Client: One glutamate stands out on this target: a charged residue on a helix, surrounded largely by greasy neighbors. The target is a YafQ-family toxin from Cupriavidus, part of a type II toxin-antitoxin system, and the binder is a nanobody.
Target sequence: MRMIEPTSQFRRDYKRELKGPYRLALQGQENELSAIIELLACDEALPARCRDHGLGGALRDCRDCHVRPDLLLIYRKPDAGTLQLIRLGSHSELGF
Starting nanobody: QVQLQESGGGLVQAGGSLRLTCALSERPPNIIPMGWFRQPPGKEREFVASLFLLHGRTHYTDSVKGRFTISRDNAENTLYLQMNSLKTEDTAVYYCAARDYVRSSPDEDYAYWGQGTQVTVSS

Predicted complex (target, then binder):
């Protein structure tokens, strides 16, 4: 099981998204974001709808998965015991 | 603020069983995971078990595997620790804890802690 480590930027992204159009994916005890993060921390497969995939370039150590079709979680697993939460936002918000 | 309250501790003979209960006053949306820790006399607090609330995945420290079971009631904000085949080395104050993946810093394992319940295993 991995330790979940939010970055400062992820925390800012999270606060922004709580006020945005996808806020319901972050709210409630069984919200979509928390469900995906739990699977990632346990190294379990994500549902196919999340379209989990690796990134290139400056983000080559990171992966992108879809909490909603236009709500992306950018994360990395830098070692066997860590899950880092890097970014949360729409394609437009994250510059994709 | 989330408050955690442990109960179910006490004095038990070696080989016996106890069931600890942790009641949460509320559960924020970002709690992953919840767990049990213990502080033996004169030692630092140590990890015992954790539960990932949405998918039910569990993790145990090696010394308790096969003897302890962490669980929760899906309808209640309640976490349990079933402790079987207790040994004198299990004597400790047991703490319930919860990690918040938005608010916990990388240097803190868990953001919320109960006040603890004493478990004493006599030979």
């Amino acid at each position: 099981m991995r330790m979940i480590e939010p970055t400062s930027q992820f925390r800012r992204d999270y606060k922004r998204e709580l006020k945005g159009p996808y806020r319901l994916a972050l709210q409630g005890q069984e919200n979509e974001l928390s469900a995906i993060i739990e699977l990632l921390a346990c190294d379990e497969a994500l549902p196919a709808r999340c379209r989990d995939h690796g990134l290139g370039g400056a983000l080559r150590d990171c992966r992108d998965c879809h909490v909603r079709p236009d709500l992306l979680l950018i994360y990395r697993k830098p070692d066997a015991g860590t899950l880092q939460l890097i970014r949360l936002g729409s394609h437009s918000e994250l510059g994709f | 603020q989330v408050q955690l309250q442990e109960s179910g501790g006490g004095l038990v003979q070696a080989g016996g069983s106890l069931r600890l209960t942790c009641a949460l006053s509320e559960r924020p949306p970002n709690i992953i995971p919840m767990g049990w820790f213990r502080q033996p006399p004169g030692k630092e607090r140590e990890f015992v078990a954790s539960l990932f609330l949405l998918h039910g995945r569990t993790h145990y420290t090696d010394s308790v595997k096969g003897r302890f079971t962490i669980s929760r009631d899906n309808a209640e904000n309640t976490l349990y620790l079933q402790m079987n085949s207790l040994k004198t080395e299990d004597t400790a104050v047991y703490y319930c804890a919860a990690r918040d993946y938005v608010r916990s810093s990388p240097d803190e394992d868990y953001a919320y802690w109960g006040q603890g319940t004493q478990v004493t295993v006599s030979s």
The glutamate is Glu38. What holds it at the outset?

Consultant: Mostly CDR2 of the nanobody. Leu53, Leu54 and His55 hydrogen-bond to Glu38 through their backbones, and the His55 side chain adds another hydrogen bond. Nearby, binder Arg57 pairs with target Glu44. CDR1 lies along target residues 29 to 38, while Tyr101 in CDR3 reaches target Ile4, Ser34 and Ile37. Numbers run straight along each chain, not by an antibody scheme. Everything here, structures and outcomes alike, is computed; nobody has made these nanobodies or tested their binding.

Client: The starting design is the template, then. The first candidate carries P33F, at the end of CDR1. What does it do to the strength of the complex?

Consultant: It weakens it greatly, by prediction, so the template stays. Pro33 has no steady contact with the target, and the model gives no reliable placement for Phe33. Perhaps a large aromatic ring simply doesn't suit this spot.

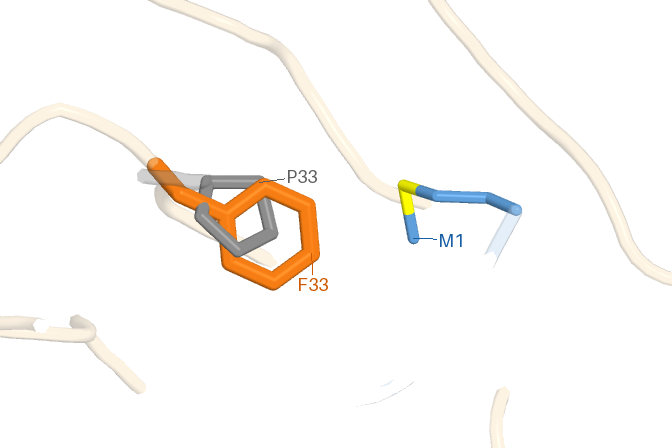
P33F beside target Met1, with the old side chain in gray, the new one in orange and target residues in blue. Throughout, dashed lines are the polar contacts of just the one model drawn; only those that persist from model to model count as bonds in the text.

Client: Next is L54K+V102W, one mutation in CDR2 and one in CDR3. What happens to the interaction with the target?

Consultant: The prediction is a much looser interaction, and neither mutation is kept. In the template, Leu54 packs against target Glu30, Ser34, Ala35 and Glu38, and Val102 against Tyr14. The new side chains can't be placed reliably. Lysine may give up some of leucine's greasy packing, but the pair doesn't show which mutation does the harm.

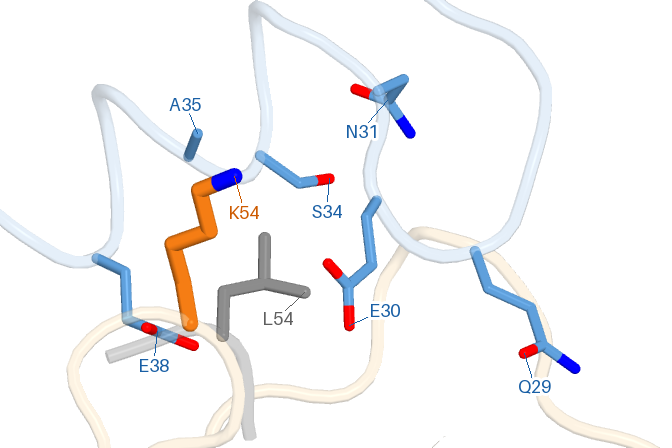
L54K, with target residues Gln29, Glu30, Asn31, Ser34, Ala35 and Glu38.

Client: How does the R27K+Y101G candidate, changed in CDR1 and CDR3, bind compared with the template?

Consultant: Far more weakly, the model predicts, so the template stands. Arg27 hydrogen-bonds to target Gln29. Tyr101 packs on Ile4, Ser34 and Ile37 and hydrogen-bonds to Ser34. Glycine has no side chain to do any of that, which may be costly, though R27K isn't ruled out as a cause. The new contacts are too uncertain to read.

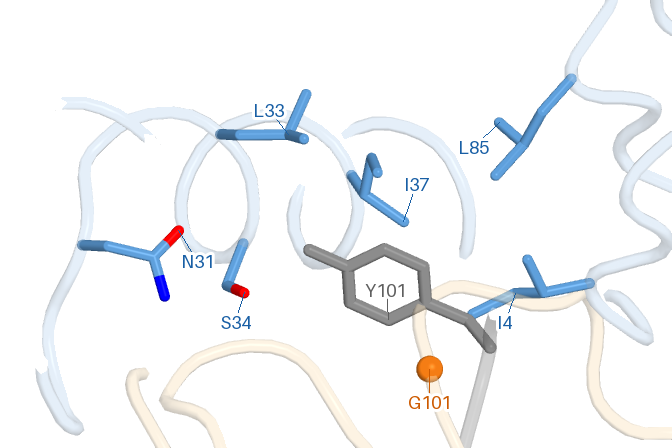
Y101G laid onto the earlier design's pose, with target residues Ile4, Asn31, Leu33, Ser34, Ile37 and Leu85.

Client: R27L+I32Y puts both mutations in CDR1. What does it do to the strength of the complex?

Consultant: A large predicted loss; both are dropped. Leu27 can't make arginine's hydrogen bonds to Gln29. Ile32 sits against target Ile4, Ser34, Ile37 and Glu38, where tyrosine is much bulkier. Either change could be responsible, and the modelled pose is too unsure to settle it.

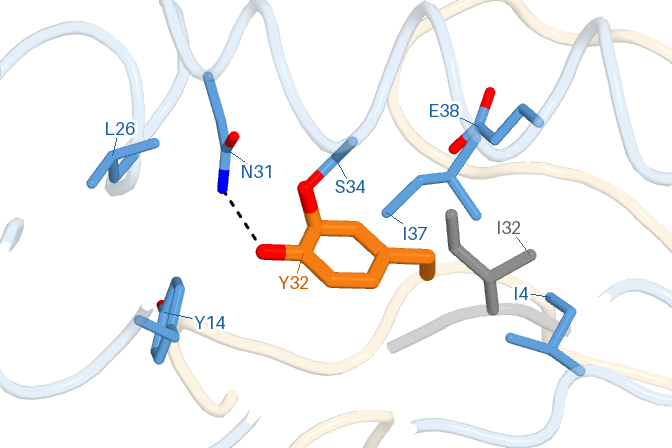
I32Y, with target residues Ile4, Tyr14, Leu26, Asn31, Ser34, Ile37 and Glu38.

Client: I32V+F52Y trims a CDR1 side chain and adds a hydroxyl to a CDR2 ring. How does that change the interaction?

Consultant: It tightens it, by prediction, and both mutations enter the template. Val32 keeps target Ile4 and Glu38 but gives up Ser34 and Ile37. Tyr52 keeps all of Phe52's partners: Met1, Glu38, Ala41 and Cys42. Elsewhere, binder Phe47 now meets Met1 and Tyr101 gains Leu33 and Leu85, while Arg99 loses Met3. The added greasy contact may help, but the gain belongs to the pair.

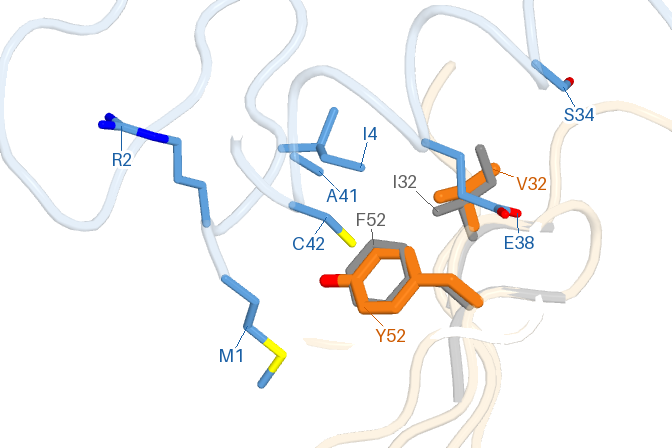
F52Y and I32V, with target residues Met1, Arg2, Ile4, Ser34, Glu38, Ala41 and Cys42.

Client: From that new template, R103K+D109I changes two CDR3 positions. How does the candidate bind by comparison?

Consultant: More weakly, according to the prediction, so neither is adopted. Lys103 makes only a marginal contact with target Arg11, where Arg103 had no steady one. Ile109 packs on Met3, which Asp109 only grazed, but Phe47 loses Met1. Losing the aspartate's negative charge could matter; the contacts alone don't settle it.

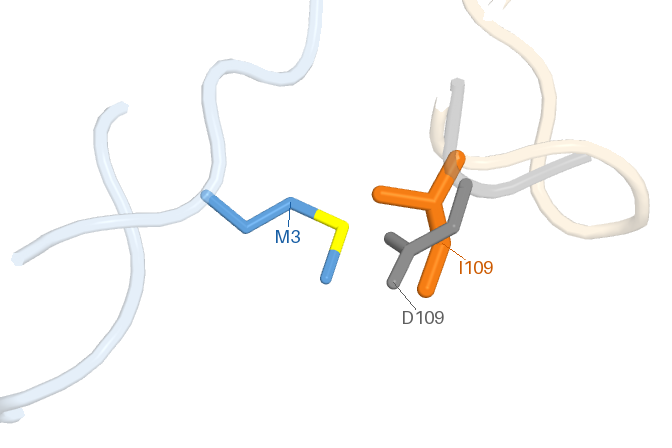
D109I, with target residue Met3.

Client: Y52T+Y101E replaces two tyrosines, in CDR2 and CDR3. What does it do to the strength of the complex?

Consultant: It is predicted to weaken it severely, and the template keeps both tyrosines. Tyr52 covers target Met1, Glu38, Ala41 and Cys42; Tyr101 packs among Ile4, Leu33, Ile37 and Leu85 and hydrogen-bonds to Ser34. A charged glutamate is a poor match for those greasy neighbors, though Y52T may share the blame. No dependable contacts emerge for either new residue.

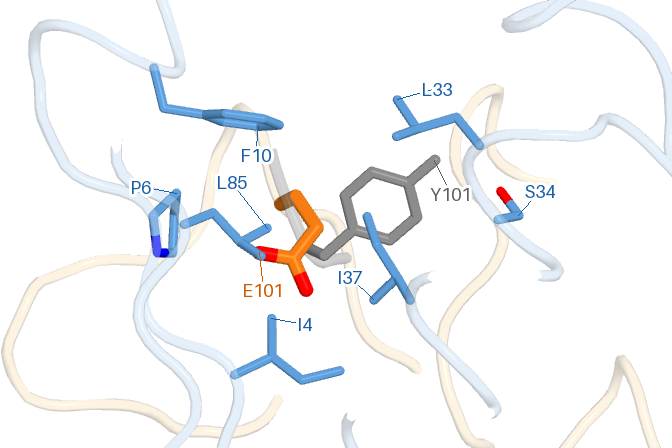
Y101E laid onto the earlier design's pose, with target residues Ile4, Pro6, Phe10, Leu33, Ser34, Ile37 and Leu85.

Client: P33F comes up again, now on the updated template. What happens to the interaction this time?

Consultant: It loosens greatly in the prediction, and Pro33 stays. Here Phe33 does pack on target Met1. Meanwhile Arg27 loses its contacts with Gln29, and Asn30 its hydrogen bond to Tyr14. The bulky ring probably disturbs the rest of CDR1, costing more than its new contact gives.

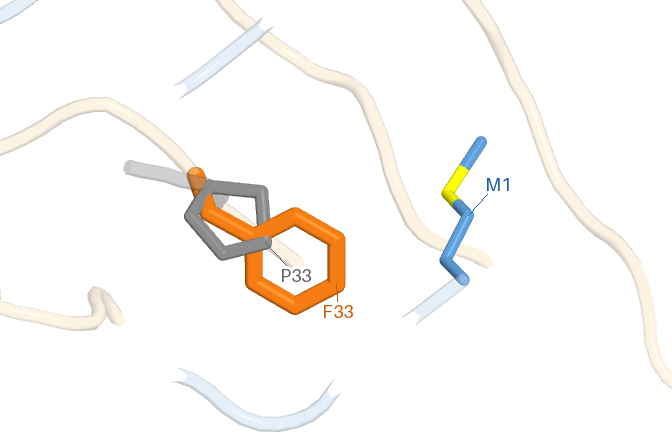
P33F on the updated template, with target residue Met1.

Client: Y52D+H55Y alters two CDR2 positions near Glu38. How does it bind compared with the template?

Consultant: Much more weakly, by prediction; the template is unchanged. Tyr52 packs on Glu38 and its neighbors, and the His55 side chain hydrogen-bonds to that same glutamate. Asp52 would bring a second negative charge close to Glu38, a likely problem. H55Y might hurt too, and the model places neither new side chain with confidence.

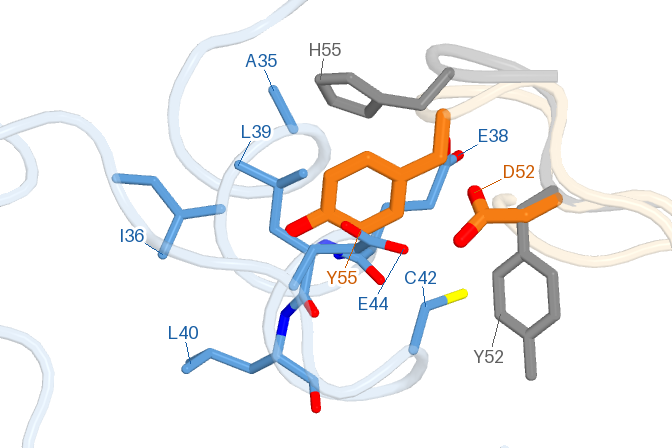
H55Y and Y52D laid onto the earlier design's pose, with target residues Ala35, Ile36, Glu38, Leu39, Leu40, Cys42 and Glu44.

Client: S50V swaps a small polar residue for a small greasy one at the start of CDR2. What does it do to the strength of the complex?

Consultant: Nothing notable is predicted, and the mutation isn't carried forward. Both Ser50 and Val50 only brush target Met1, so there is little to gain or lose here. Arg99 picks up contact with Met3, without a visible benefit.

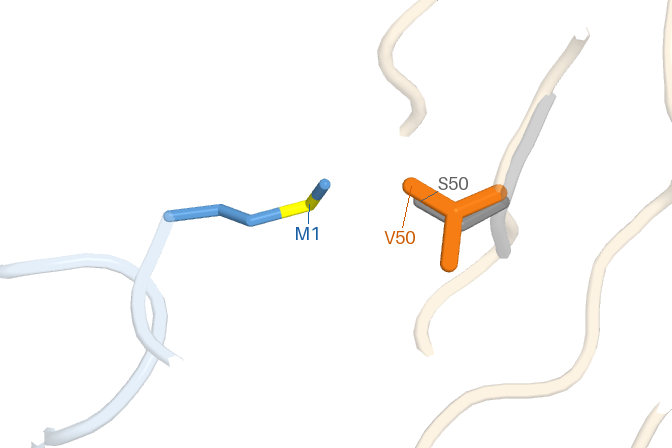
S50V, with target residue Met1.

Client: V102L lengthens a greasy CDR3 side chain slightly. How does that affect the interaction?

Consultant: It tightens it, by prediction, and Leu102 joins the template. Val102 packs on target Tyr14; Leu102 reaches both Phe10 and Tyr14, and its backbone hydrogen-bonds to Arg11. The Ser104 side chain also gains a hydrogen bond to the backbone of Ile4. Tyr52 loses Ala41 and Tyr101 loses Leu33, but the longer side chain's fuller packing plausibly outweighs that.

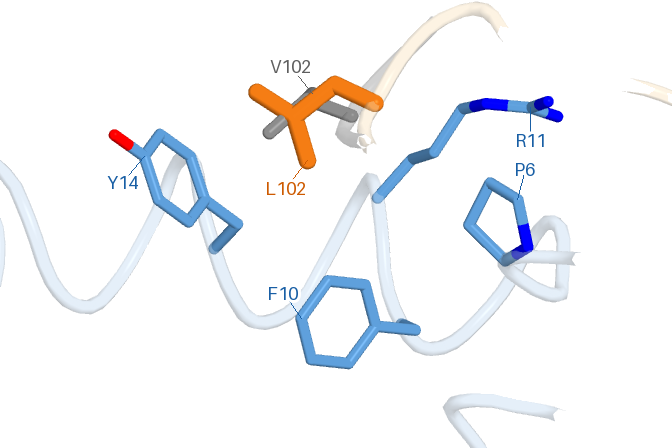
V102L, with target residues Pro6, Phe10, Arg11 and Tyr14.

Client: R57I+Y101I places isoleucine in both CDR2 and CDR3. How does that candidate bind against the new template?

Consultant: More weakly, the model expects, so it goes no further. Ile57 still packs on target Cys42 but can't form Arg57's salt bridge with Glu44. Ile101 keeps Ile4 and Ile37 but loses Leu85 and both contacts with Ser34. Those losses fit the result without dividing it between the mutations.

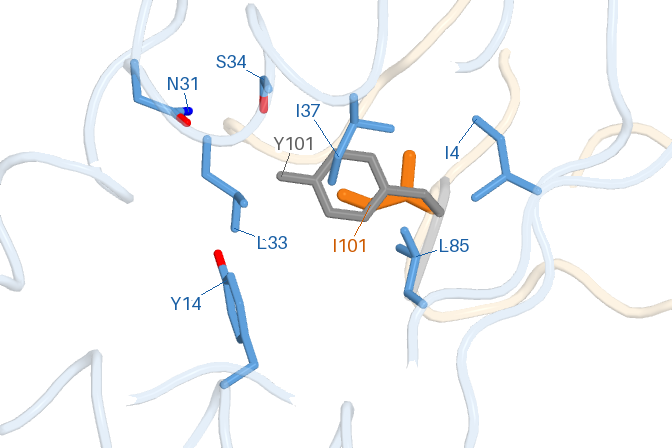
Y101I, with target residues Ile4, Tyr14, Asn31, Leu33, Ser34, Ile37 and Leu85.

Client: H55K puts a lysine next to Glu38. What does it do to the strength of the complex?

Consultant: It weakens it greatly, by prediction, and His55 is retained. Lys55 keeps the backbone hydrogen bond to Glu38 and packs on Leu39. It loses the side-chain hydrogen bond to Glu38 and the packing on Ala35, and no salt bridge replaces them. Lysine's flexible chain may be a poor substitute for the compact histidine ring.

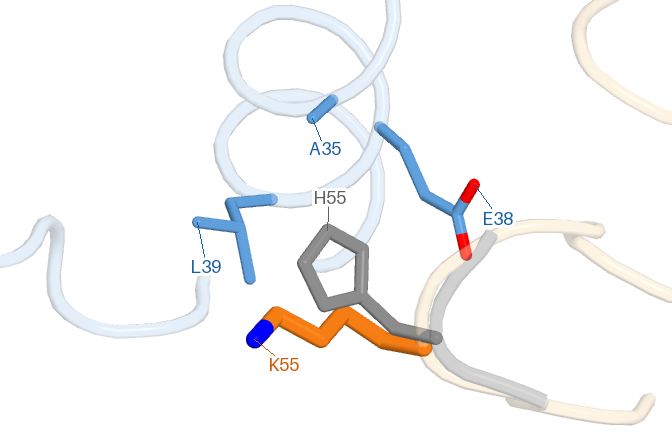
H55K, with target residues Ala35, Glu38 and Leu39.

Client: D109N removes a charge near the end of CDR3 and changes little else. What happens to the interaction?

Consultant: It loosens, according to the prediction, so Asp109 remains. Asn109 packs on target Met3, where Asp109 only skims Met3 and Ile4, but Arg99 loses its packing on Ile4. The missing negative charge may be what counts, though these contacts don't prove it.

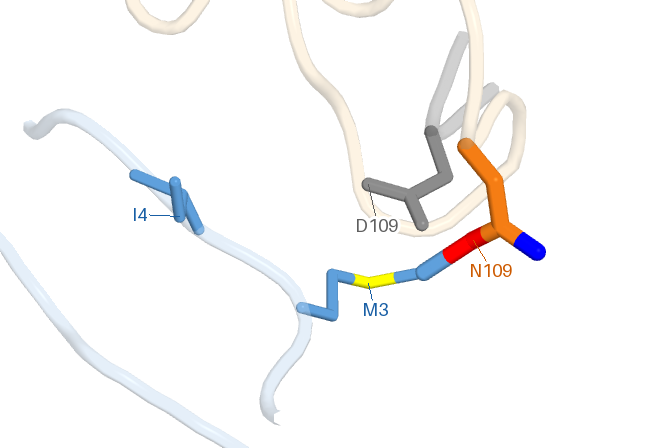
D109N, with target residues Met3 and Ile4.

Client: S104R+D107S changes two more CDR3 positions. How does it bind compared with the template?

Consultant: Far more weakly, by prediction, and the template holds. Ser104 hydrogen-bonds to the backbone of target Ile4 through its side chain and to Arg11 through its own backbone. Arg104 loses both, packs on Pro6 and sits near Arg11, so repulsion between like charges is a reasonable suspicion. Ser107 merely grazes Met3, and its share of the effect is unknown.

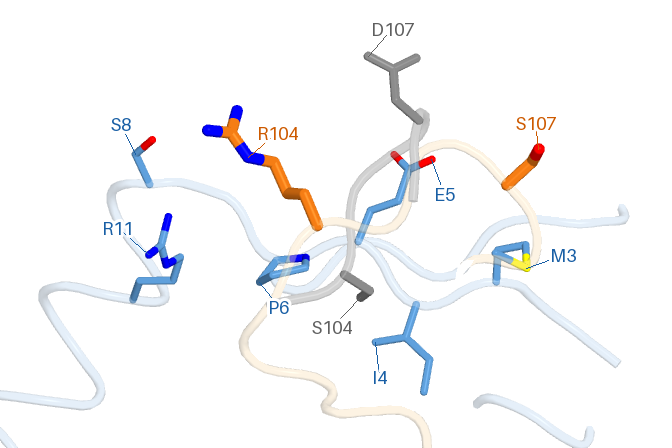
S104R and D107S, with target residues Met3, Ile4, Glu5, Pro6, Ser8 and Arg11.

Client: L53T makes a CDR2 side chain smaller and more polar. What does it do to the strength of the complex?

Consultant: A large weakening is predicted; Leu53 stays. Oddly, its one listed contact, the backbone hydrogen bond to Glu38, survives in Thr53. Farther away, Tyr101 loses Leu85 and Ser104 loses Ile4. The contacts don't clearly explain so large a drop.

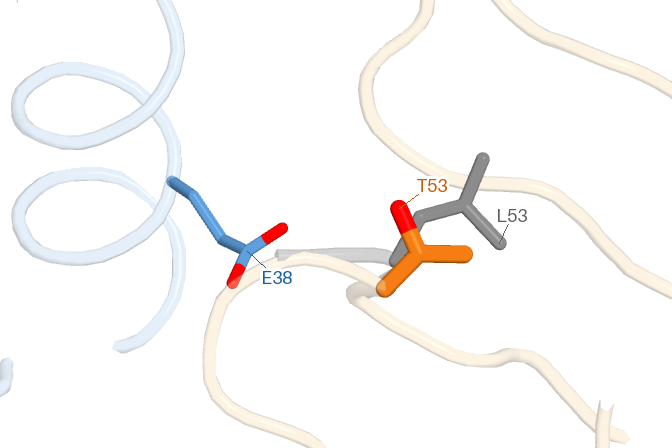
L53T, with target residue Glu38.

Client: R57S tests the CDR2 arginine alone. What happens to the interaction?

Consultant: It loosens greatly in the prediction, and Arg57 is kept. Ser57 only skims target Cys42 and is uncharged, so the salt bridge with Glu44 is gone, the likeliest cause. His55 shifts toward Glu44, losing Ala35 and its side-chain hydrogen bond to Glu38.

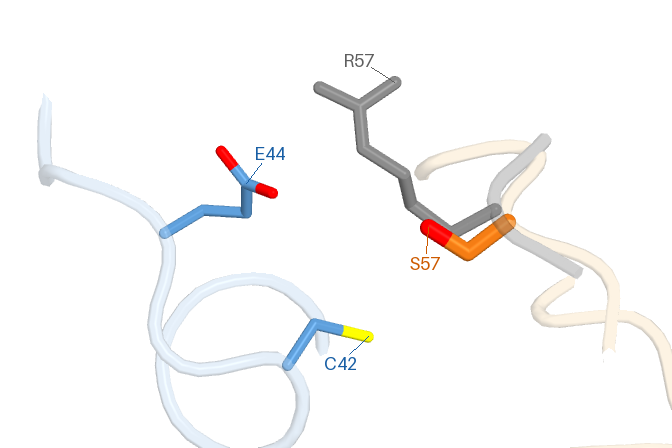
R57S, with target residues Cys42 and Glu44.

Client: And Y101I by itself, without a change at Arg57? How does it bind compared with the template?

Consultant: Far more weakly, by prediction, so Tyr101 stays. Isoleucine is greasy but has neither an aromatic ring nor a hydroxyl to hydrogen-bond with target Ser34. The pose is too uncertain to list new contacts, and nothing explains why R57I+Y101I is predicted to fall less sharply.

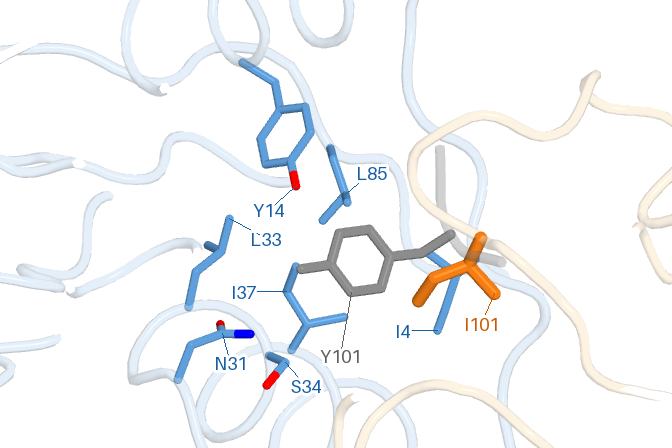
Y101I alone, with target residues Ile4, Tyr14, Asn31, Leu33, Ser34, Ile37 and Leu85.

Client: The last candidate is Y101I+D109N, both in CDR3. What does the pair do to the strength of the complex?

Consultant: It weakens it greatly, the model predicts, and neither mutation is accepted. The pair gives up tyrosine's ring and hydroxyl along with aspartate's charge, which fits the drop. With no trustworthy placement for either residue, the contacts can't say more.

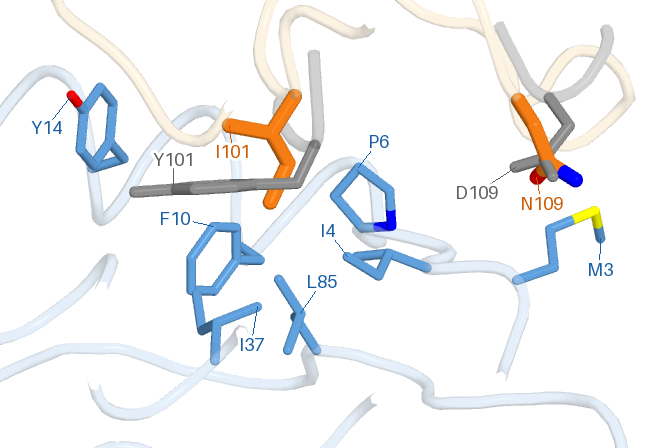
Y101I and D109N, with target residues Met3, Ile4, Pro6, Phe10, Tyr14, Ile37 and Leu85.

Client: So which design is the overall best?

Consultant: The template carrying I32V+F52Y and V102L, predicted to bind far better than the starting design.
Final nanobody: QVQLQESGGGLVQAGGSLRLTCALSERPPNIVPMGWFRQPPGKEREFVASLYLLHGRTHYTDSVKGRFTISRDNAENTLYLQMNSLKTEDTAVYYCAARDYLRSSPDEDYAYWGQGTQVTVSS

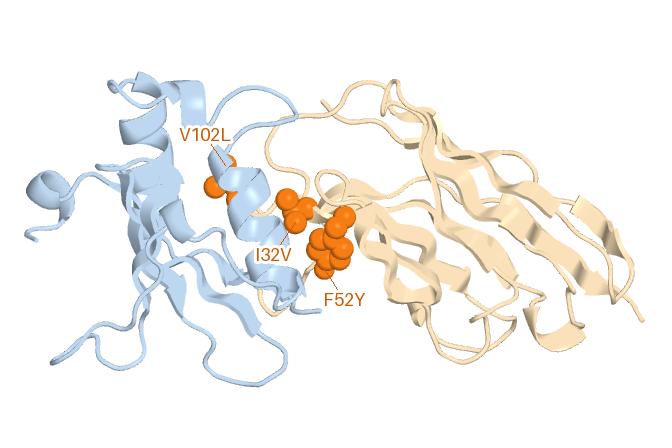
The whole final complex, with the target in pale blue, the nanobody in pale orange and the side chains that differ from the start as orange spheres.

Client: What does this target want from a binder?

Consultant: The predictions favor a tyrosine at 101, with its ring among target Ile4, Ile37 and Leu85 and a hydrogen bond to Ser34. Isoleucine alone fails there; glycine and glutamate fail too, though only alongside other mutations. At 102, a mid-sized greasy side chain suits Phe10 and Tyr14: leucine improves on valine, while tryptophan appears only in a losing pair.

In CDR2, keep His55 for Glu38 and a positive charge at 57 for Glu44. Keep Leu53 as well, even though its contacts don't explain its importance. Tyr52 looks favorable over Met1, Glu38 and Cys42, but its benefit is never separated from that of Val32.

Avoid a bulky ring at 33, which fails on two templates, and keep Asp109's negative charge. Small Ser104 looks worth preserving near Arg11, though arginine there is tested only together with D107S. Position 50 tolerates valine but offers no clear gain. Overall, the predictions favor greasy and aromatic packing around Ile4, Ile37 and Tyr14, with polar or charged groups saved for Ser34, Glu38 and Glu44.